# Two helices on RuvA: reading a designed interface

The target is the Holliday junction branch migration protein RuvA from an unclassified Mycoplasma.

Target sequence: MEIYRIGKVVAVGNLHIVLESRYSGEIIYVADGSKFTRHKIQKVYIYRCRNDYQDTLYGFSDFRERSLFEDLIAISGIGPKSALNLLRSGVEWLIKCIVEDRLSLLVEKPGIGIKTARQIILGLRDKYANFGQKKSVFTEVSKLKAALLSLGFNQSQIDKASEKVEKSDSLDKMVESAIKIIAREKFA

Starting binder, the first baseline: HLSPEEQALEEVKQNMFDQLARIAAALRQNEADMLAEADGDDEREQVLEMFGKELGEVRSLHNIVERA

Predicted complex (target, then binder):
């Protein structure tokens, strides 16, 4: 699974970029084009949505955005466009809305009705509960998850290890601990 | 001989070393391709800086895996 691409940003729109890498330029849809700079070499995190109706690339400047996007589109009634609209105001804002039950703020977003906003809060509040109170914890866990994903672990392994690891400012220690947790569970 | 737990850890570590080697090889190839097509000194510097950073992160992860 492709998690990111490194390439030259050759075009920037409000809601898309064109990223040129190796032999092709591809349109990548983004929440906020201002995070990208034309003619710059940038690392872009990628989520590919493929179904009978589309084969579309969504892009993020930050792994936290990609993770939250993935969680959002798994909720019934939320498509990629609505998820990008929610992310446009920022990861921190969105997590706060979810954890603090800020329904009225969520429904102000395009494509988000009150039923969908309730489903977002109901579906994600428990997963993000600790992150709303300790914003640095979300950043640290996201770095851990990105490292584990790079090392080739699947999402289930990453989620389980991330929950069990003692959180600290040391990414090295968290990755080291997570590796041992995963190896022990494989043995069991 | 290794205990079953030690064997499981060594197997996981070997898979991670293999994955890191594949990532490094892909990064070096991407860097070479982008340098060959770079337009001017500024773009070359951006390419070198980006891939220097990314390969540095791979080395850091390699060291963590060694210590585990």
């Amino acid at each position: 699974m492709e998690i990111y691409r490194i390439g030259k940003v050759v075009a920037v729109g409000n809601l898309h970029i064109v990223l040129e890498s190796r032999y092709s330029g591809e349109i990548i849809y983004v929440a906020d084009g201002s995070k990208f700079t034309r003619h710059k070499i940038q690392k872009v995190y990628i989520y590919r949505c493929r179904n009978d109706y589309q084969d579309t690339l969504y892009g993020f400047s930050d792994f936290r955005e990609r993770s939250l996007f993935e969680d959002l589109i798994a909720i019934s009634g939320i498509g990629p466009k609505s998820a990008l609209n929610l992310l446009r105001s920022g990861v921190e804002w969105l997590i706060k809305c979810i954890v603090e039950d800020r329904l009225s703020l969520l429904v102000e977003k395009p494509g988000i009705g009150i039923k969908t906003a309730r489903q977002i809060i109901l579906g994600l509040r428990d997963k993000y509960a600790n992150f709303g109170q300790k914003k640095s914890v979300f950043t640290e866990v996201s770095k851990l998850k990105a490292a584990l994903l790079s090392l080739g672990f699947n999402q289930s392994q990453i989620d389980k290890a991330s929950e069990k690891v003692e959180k600290s400012d040391s990414l090295d220690k968290m990755v080291e601990s997570a590796i041992k947790i995963i190896a022990r569970e494989k043995f069991a | 001989h290794l205990s079953p737990e030690e064997q499981a850890l060594e197997e996981v570590k070997q898979n991670m070393f293999d994955q890191l080697a594949r990532i490094a090889a892909a990064l070096r190839q991407n860097e070479a391709d982008m340098l060959a097509e770079a337009d001017g000194d500024d773009e070359r510097e951006q390419v070198l800086e980006m891939f220097g950073k990314e390969l540095g992160e791979v080395r850091s992860l390699h060291n963590i895996v060694e210590r585990a």

All structures and binding effects described here are computed estimates, and only experiments could confirm them.

## Helix 1 along the target's L151 and F187

In the binder's first helix, A8 rests against the target's F187, and Q19 lies against the target's L151 and G152. What happens when A8V/Q19N makes the first side chain larger and the second shorter?

The pair scores above the starting design and becomes the new baseline. V8 now reaches the target's K186 as well as F187, while N19 keeps L151 but gives up G152. The extra nonpolar surface of V8 may help, though the two mutations came together and neither can be credited alone.

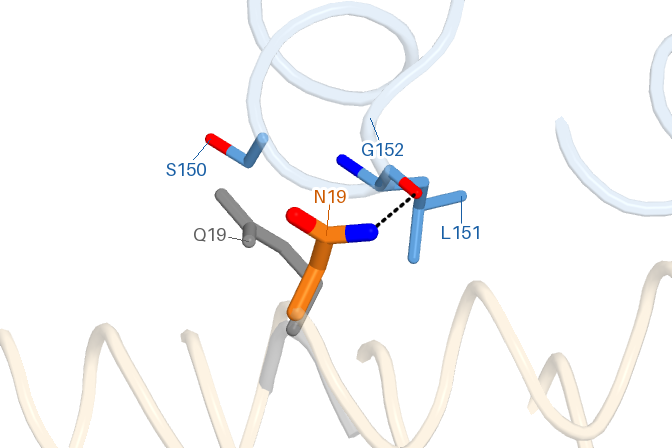
Close-up of Q19N, old side chain in gray and new one in orange, with the target's S150, L151 and G152 in blue. These views use one predicted model apiece and draw its polar contacts as dashes; the text goes by what most predictions agree on, which may be fewer bonds.

## Helix 2 over the target's strands

Q46, in the binder's second helix, lies on the target's I41 and hydrogen-bonds to that residue's backbone. Does Q46E, which swaps a neutral side chain for an acidic one of similar size, change the picture?

It ranks level with the baseline, which stays as it was. E46 keeps both interactions with I41 and adds contact with the target's K40. Elsewhere, the binder's E37 loses Y23 and its M50 loses K43. An acid near a lysine is reasonable chemistry, but those losses may offset it.

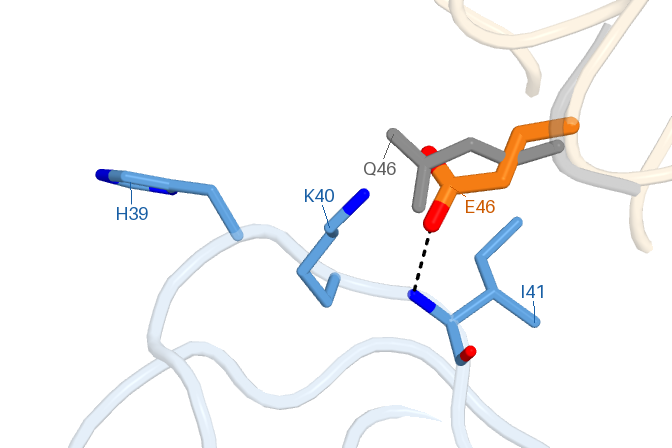
Close-up of Q46E beside the target's H39, K40 and I41.

The next step is D33E/M50I. D33, in helix 1, forms a salt bridge with the target's R22; M50, in helix 2, covers the target's I6, I41, Q42 and K43. Can a longer acid and a branched nonpolar side chain stand in for them?

No real difference is predicted, and the baseline is kept. E33 only grazes R22 and Y23, so the salt bridge is gone, while I50 holds all four of M50's contacts. Both M50 and I50 are nonpolar, which may be why the exchange is tolerated in this pair.

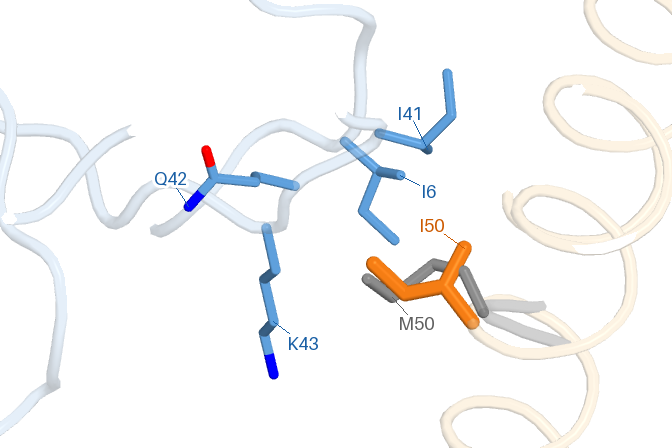
Close-up of M50I beside the target's I6, I41, Q42 and K43.

## The middle of helix 1 and the far end of helix 2

L27, in helix 1, lightly brushes the target's Y4 and I6. R67, near the end of helix 2, makes a salt bridge with the target's D172. What does L27F/R67S do, adding an aromatic ring at one site and removing a charge at the other?

The modelled interaction gets weaker, so the mutations are dropped. F27 settles against Y4, and N19 picks up G152, but S67 does no more than skim the target's E176. Serine carries no charge to pair with D172, a likely cost, although F27 may share the blame.

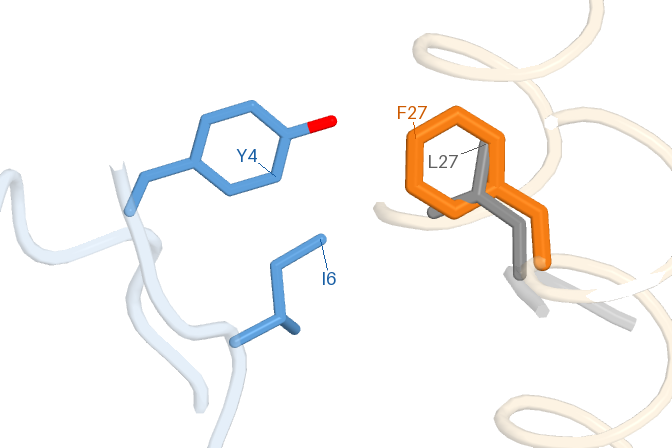
Close-up of L27F beside the target's Y4 and I6.

N15 and Q29 are both at the fringe of helix 1's contacts: N15 lies loosely near the target's L151 and K186, and Q29 near R22. Would N15H/Q29N turn either into a firmer contact?

H15 does gain a hydrogen bond to the backbone of the target's G152, and N19 touches G152 too, while N29 loses touch with the target. Yet the design scores about even with the baseline, which is not replaced. A new polar contact evidently need not bring a predicted gain.

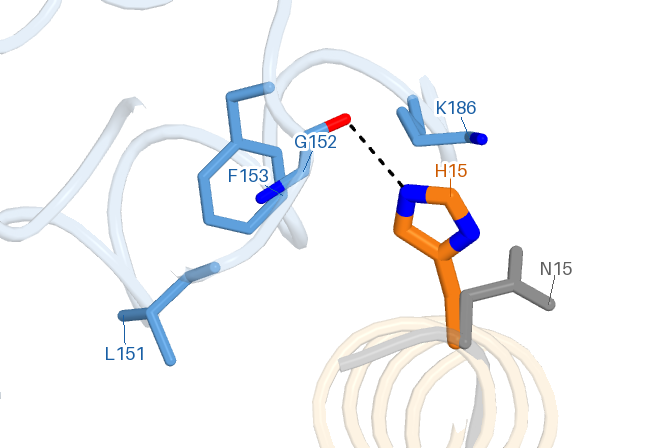
Close-up of N15H beside the target's L151, G152, F153 and K186.

Now E11D/N19Y. In the baseline, E11 has no lasting contact with the target, and N19 rests on L151. Is there room for a large aromatic side chain at position 19?

This version ranks lower than the baseline and is set aside. D11 is as idle as E11 was. Y19 touches S150, L151 and G152, and the binder's E5 gains a salt bridge with the target's R184, while V8 loses K186. The contacts mostly grow, so they do not explain the result; the bulk of Y19 may fit poorly.

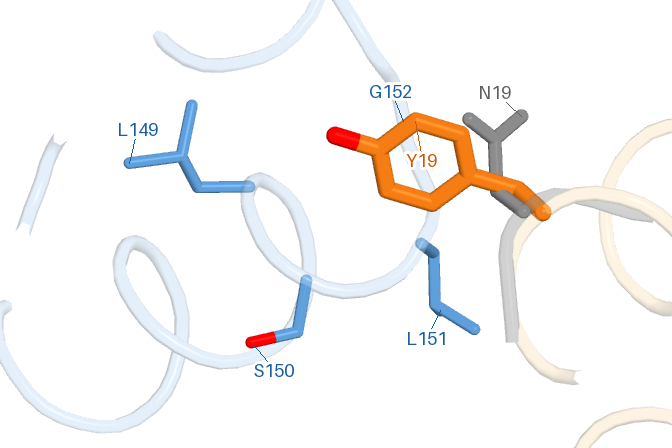
Close-up of N19Y beside the target's L149, S150, L151 and G152.

Position 19 changes again in N19Q/R67S, which restores the starting glutamine in place of the N19 that rests on L151, and again removes R67, the partner of the target's D172. Does the longer amide make up for the lost charge?

A predicted loss follows, and the baseline stands. Q19 recovers G152 alongside L151, but S67 again just skims E176. Both steps containing R67S score below the baseline, which fits a useful charge pair at that site, yet R67S was never tried alone.

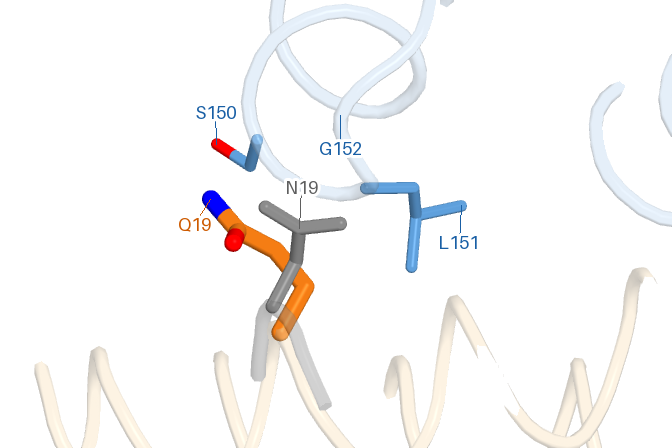
Close-up of N19Q beside the target's S150, L151 and G152.

## Charged and nonpolar positions of helix 2

E43 opens the second helix's contacts with both a salt bridge and close packing against the target's K8. Is the shorter acid in E43D enough?

The score hardly moves, and E43 remains in the baseline. D43 keeps the salt bridge but not the packing, and E37 gains a hydrogen bond to the backbone of the target's Y23. Keeping the negative charge opposite K8 probably matters more than the side chain's length.

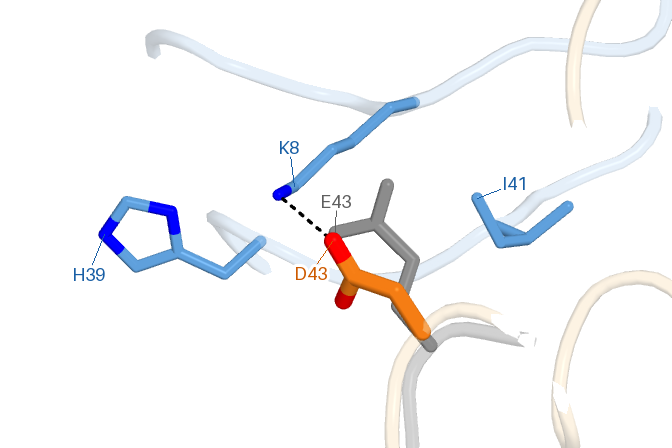
Close-up of E43D beside the target's K8, H39 and I41.

Further along, V47 lies on the target's I41, and E54 contacts I6 and K43, with a salt bridge to K43. How does the interface take V47I/E54W, a slight enlargement and a very large one?

It ranks far below the baseline and is rejected. I47 stays on I41. W54 spreads over I6, I41, Q42 and K43, but the neighboring M50 loses I6, I41 and Q42. Tryptophan is bulky and cannot pair its charge with K43, so W54 is the likelier problem, though the step does not isolate it.

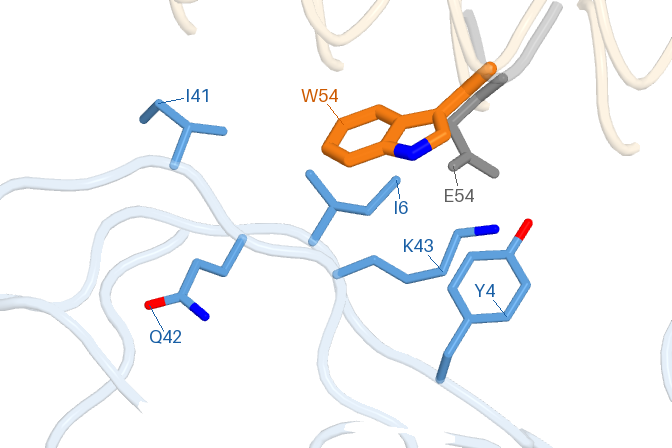
Close-up of E54W beside the target's Y4, I6, I41, Q42 and K43.

## The two ends of the binder and the core of helix 1

P4, near the start of helix 1, rests on the target's F187. What is left if P4G takes the side chain away?

Very little changes: the design scores level with the baseline, and P4 is retained. G4 only grazes F187, and E37 loses its contact with Y23. Glycine has no side chain to offer, so the contribution of P4 here is probably small.

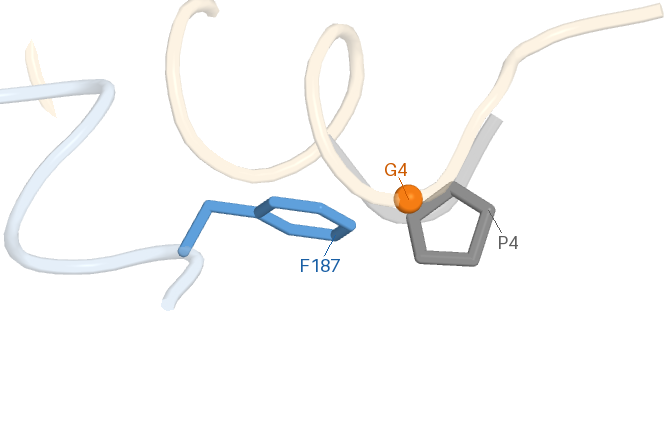
Close-up of P4G beside the target's F187.

At the other end, A68 sits in the final loop against the target's I179. Does A68Y, with its large aromatic ring, make better use of this spot?

The mutation scores below the baseline and is not carried forward. Y68 touches K180 as well as I179, and N19 gains G152, but V12 loses A183. More contact at position 68 itself does not help; the larger side chain may disturb its surroundings.

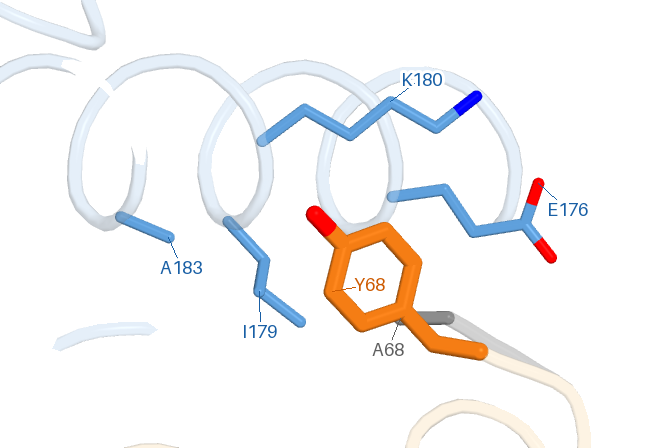
Close-up of A68Y beside the target's E176, I179, K180 and A183.

M16, in the middle of helix 1, touches the target's L151, F153 and I179. Could M16F, trading a flexible side chain for an aromatic one, serve as well?

The modelled interaction is weaker, and M16 stays. F16 meets the same three residues. V8 gains A183, N19 gains a hydrogen bond to the backbone of L151, and V65 gains I179, while V12 loses F153. This tally does not account for the drop; a rigid ring may simply suit the space less well.

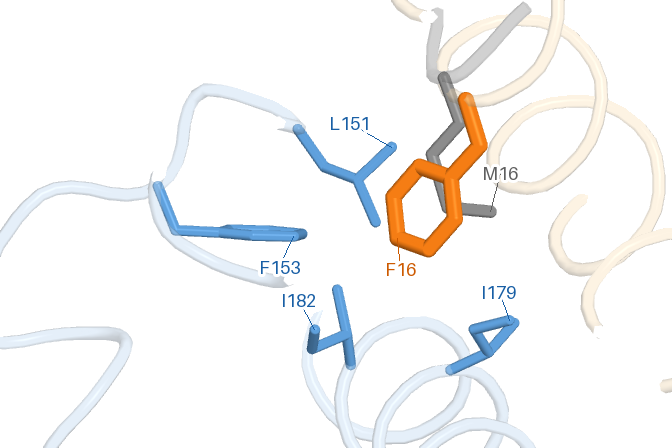
Close-up of M16F beside the target's L151, F153, I179 and I182.

P4G returns, this time joined by N30H. P4 still rests on F187, and N30, in helix 1, only brushes the target's I6. What does the histidine add?

H30 hydrogen-bonds to the backbone of I6 and touches I6 and R22, and E5 gains a salt bridge with R184. Even so, the pair ranks below the baseline, which is unchanged. P4G alone made no real difference, so suspicion falls on H30 or on the combination. The gained contacts offer no explanation.

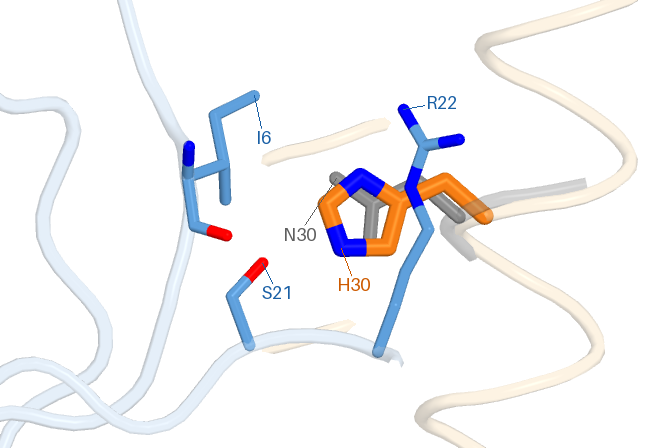
Close-up of N30H beside the target's I6, S21 and R22.

Position 16 is tested once more, now with M16A. The methionine still spans L151, F153 and I179. What if most of that side chain is removed?

The design ranks higher than the baseline and replaces it. A16 keeps only L151, but E5 now forms a salt bridge with R184, V8 reaches A183, and N19 hydrogen-bonds to the backbone of S150. The predicted gain belongs to this one mutation. A smaller residue may let its neighbors settle closer to the target.

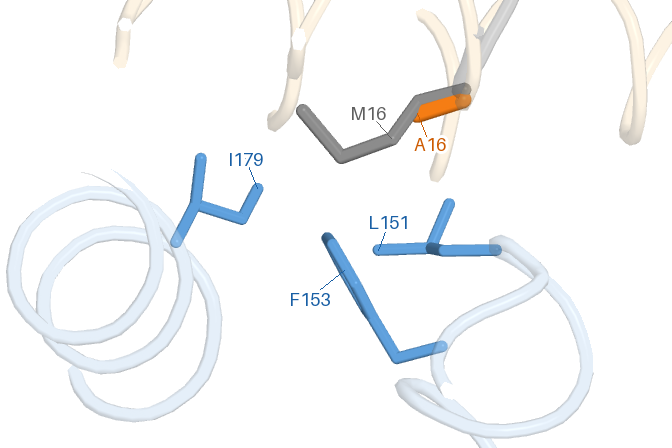
Close-up of M16A beside the target's L151, F153 and I179.

## Nonpolar and acidic sites across both helices

L27 still lightly brushes the target's Y4 and I6. Does it matter if L27I changes only the shape of the side chain?

It does: a predicted loss, and L27 is kept. I27 grazes Y4 alone. E54 gains a hydrogen bond to Y4, but E5 loses its salt bridge with R184. The branched shape of isoleucine may suit this spot less than leucine does.

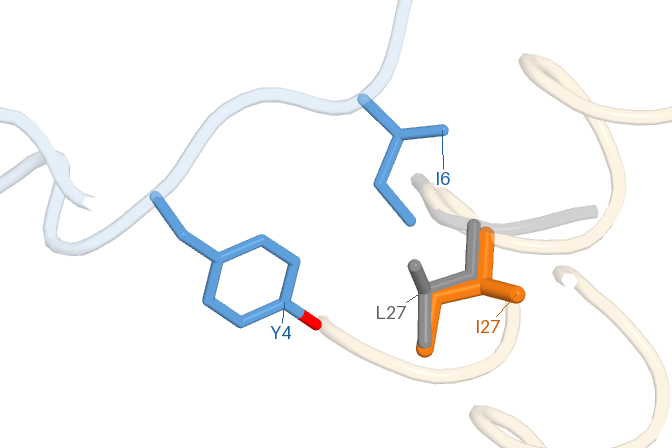
Close-up of L27I beside the target's Y4 and I6.

In the current baseline, E5 pairs with the target's R184 and lies on F187, while A16 touches L151. What does E5L/A16V do, making both positions more nonpolar?

The result falls far below the baseline, so both mutations are discarded. L5 still touches R184 and F187 but cannot form the salt bridge. V16 reaches L151 and F153. N19 gains a hydrogen bond to the backbone of L151 but loses G152, A68 gains E176, and V65 loses L151. The missing charge and the added bulk are both plausible causes, and they cannot be separated.

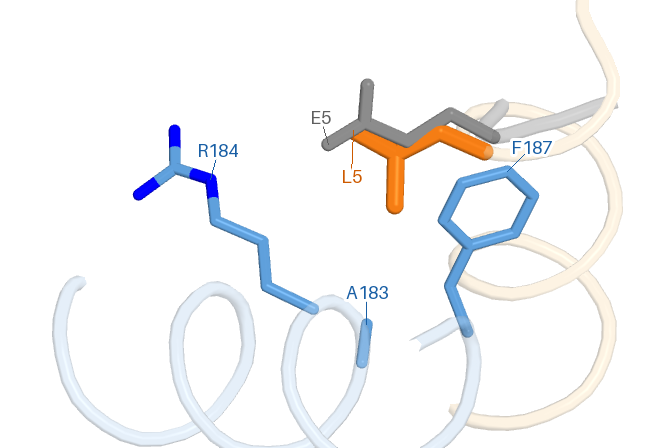
Close-up of E5L beside the target's A183, R184 and F187.

L20, in helix 1, lies on the target's L151, and E54, in helix 2, contacts I6 and K43 with a salt bridge to the latter. How does L20V/E54R fare, with one side chain trimmed and the other reversed in charge?

It scores below the baseline, which holds. V20 only grazes L151. R54 still touches I6 and K43, but two positive charges now sit close together, and N19 loses its hydrogen bond to the backbone of S150. Repulsion at K43 is a likely contributor, perhaps alongside the weaker hold on L151.

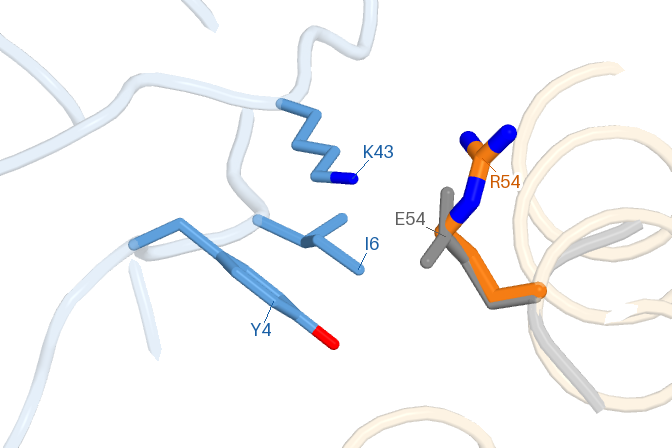
Close-up of E54R beside the target's Y4, I6 and K43.

E11 grazes the target's K186 from helix 1, and F51 rests on I6 from helix 2. Can E11P/F51Y be absorbed at these two sites?

The modelled interaction becomes much weaker, and the baseline is kept. Y51 stays on I6, and L9 gains K180. P11 has no contact, P4 and E5 both lose F187, and E5 loses its salt bridge with R184. Proline tends to disrupt a helix, which may explain the losses nearby, but F51Y cannot be cleared.

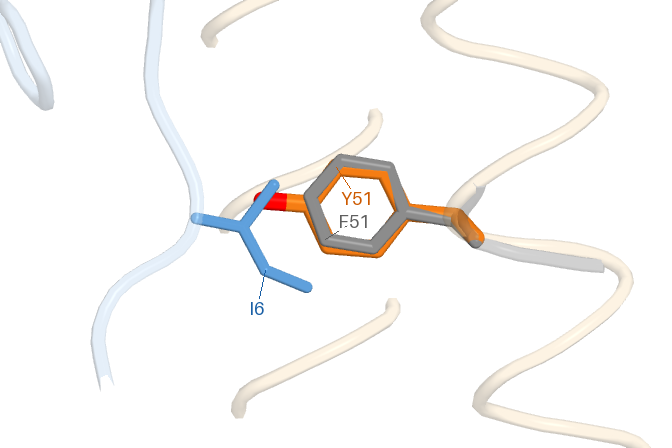
Close-up of F51Y beside the target's I6.

## The whole interface

The best design overall is the starting binder carrying A8V/Q19N and M16A, and it is predicted to rank far above that start.

Final binder: HLSPEEQVLEEVKQNAFDNLARIAAALRQNEADMLAEADGDDEREQVLEMFGKELGEVRSLHNIVERA

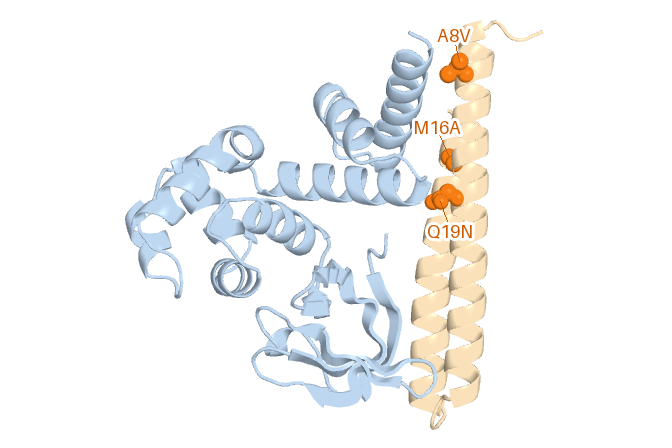
The whole final complex, target in pale blue and binder in pale orange, with the side chains that differ from the start as orange spheres.

## What this target wants from a binder

The predictions favor two helices with different tasks. Helix 1 needs modest nonpolar side chains where it meets the target's L151, F153, A183 and F187: V8, L9, V12, A16 and L20 fill this role. Position 16 gives the clearest lesson, since alanine scores above methionine and phenylalanine below it; valine also appears in a much weaker design, but only beside E5L. At position 19, a short asparagine is the choice carried forward, while glutamine and tyrosine appear only in weaker pairs. Leucine is favored at 27 over isoleucine, and probably over phenylalanine.

Helix 2 needs nonpolar side chains over the target's I6 and I41, supplied by V47, M50 and F51, with acids beside its lysines. E43 faces K8, where aspartate does about as well, and E54 faces K43, where tryptophan and arginine both appear in weaker designs. E5 opposite R184 and R67 opposite D172 also look worth keeping, though their replacements were always tested in pairs.

What to avoid is bulk where the fit is already close, as at positions 16 and 68, and, more tentatively, the loss or reversal of a paired charge and a proline within helix 1. Added contacts alone are a poor guide: several mutations touch more of the target and still score below the baseline.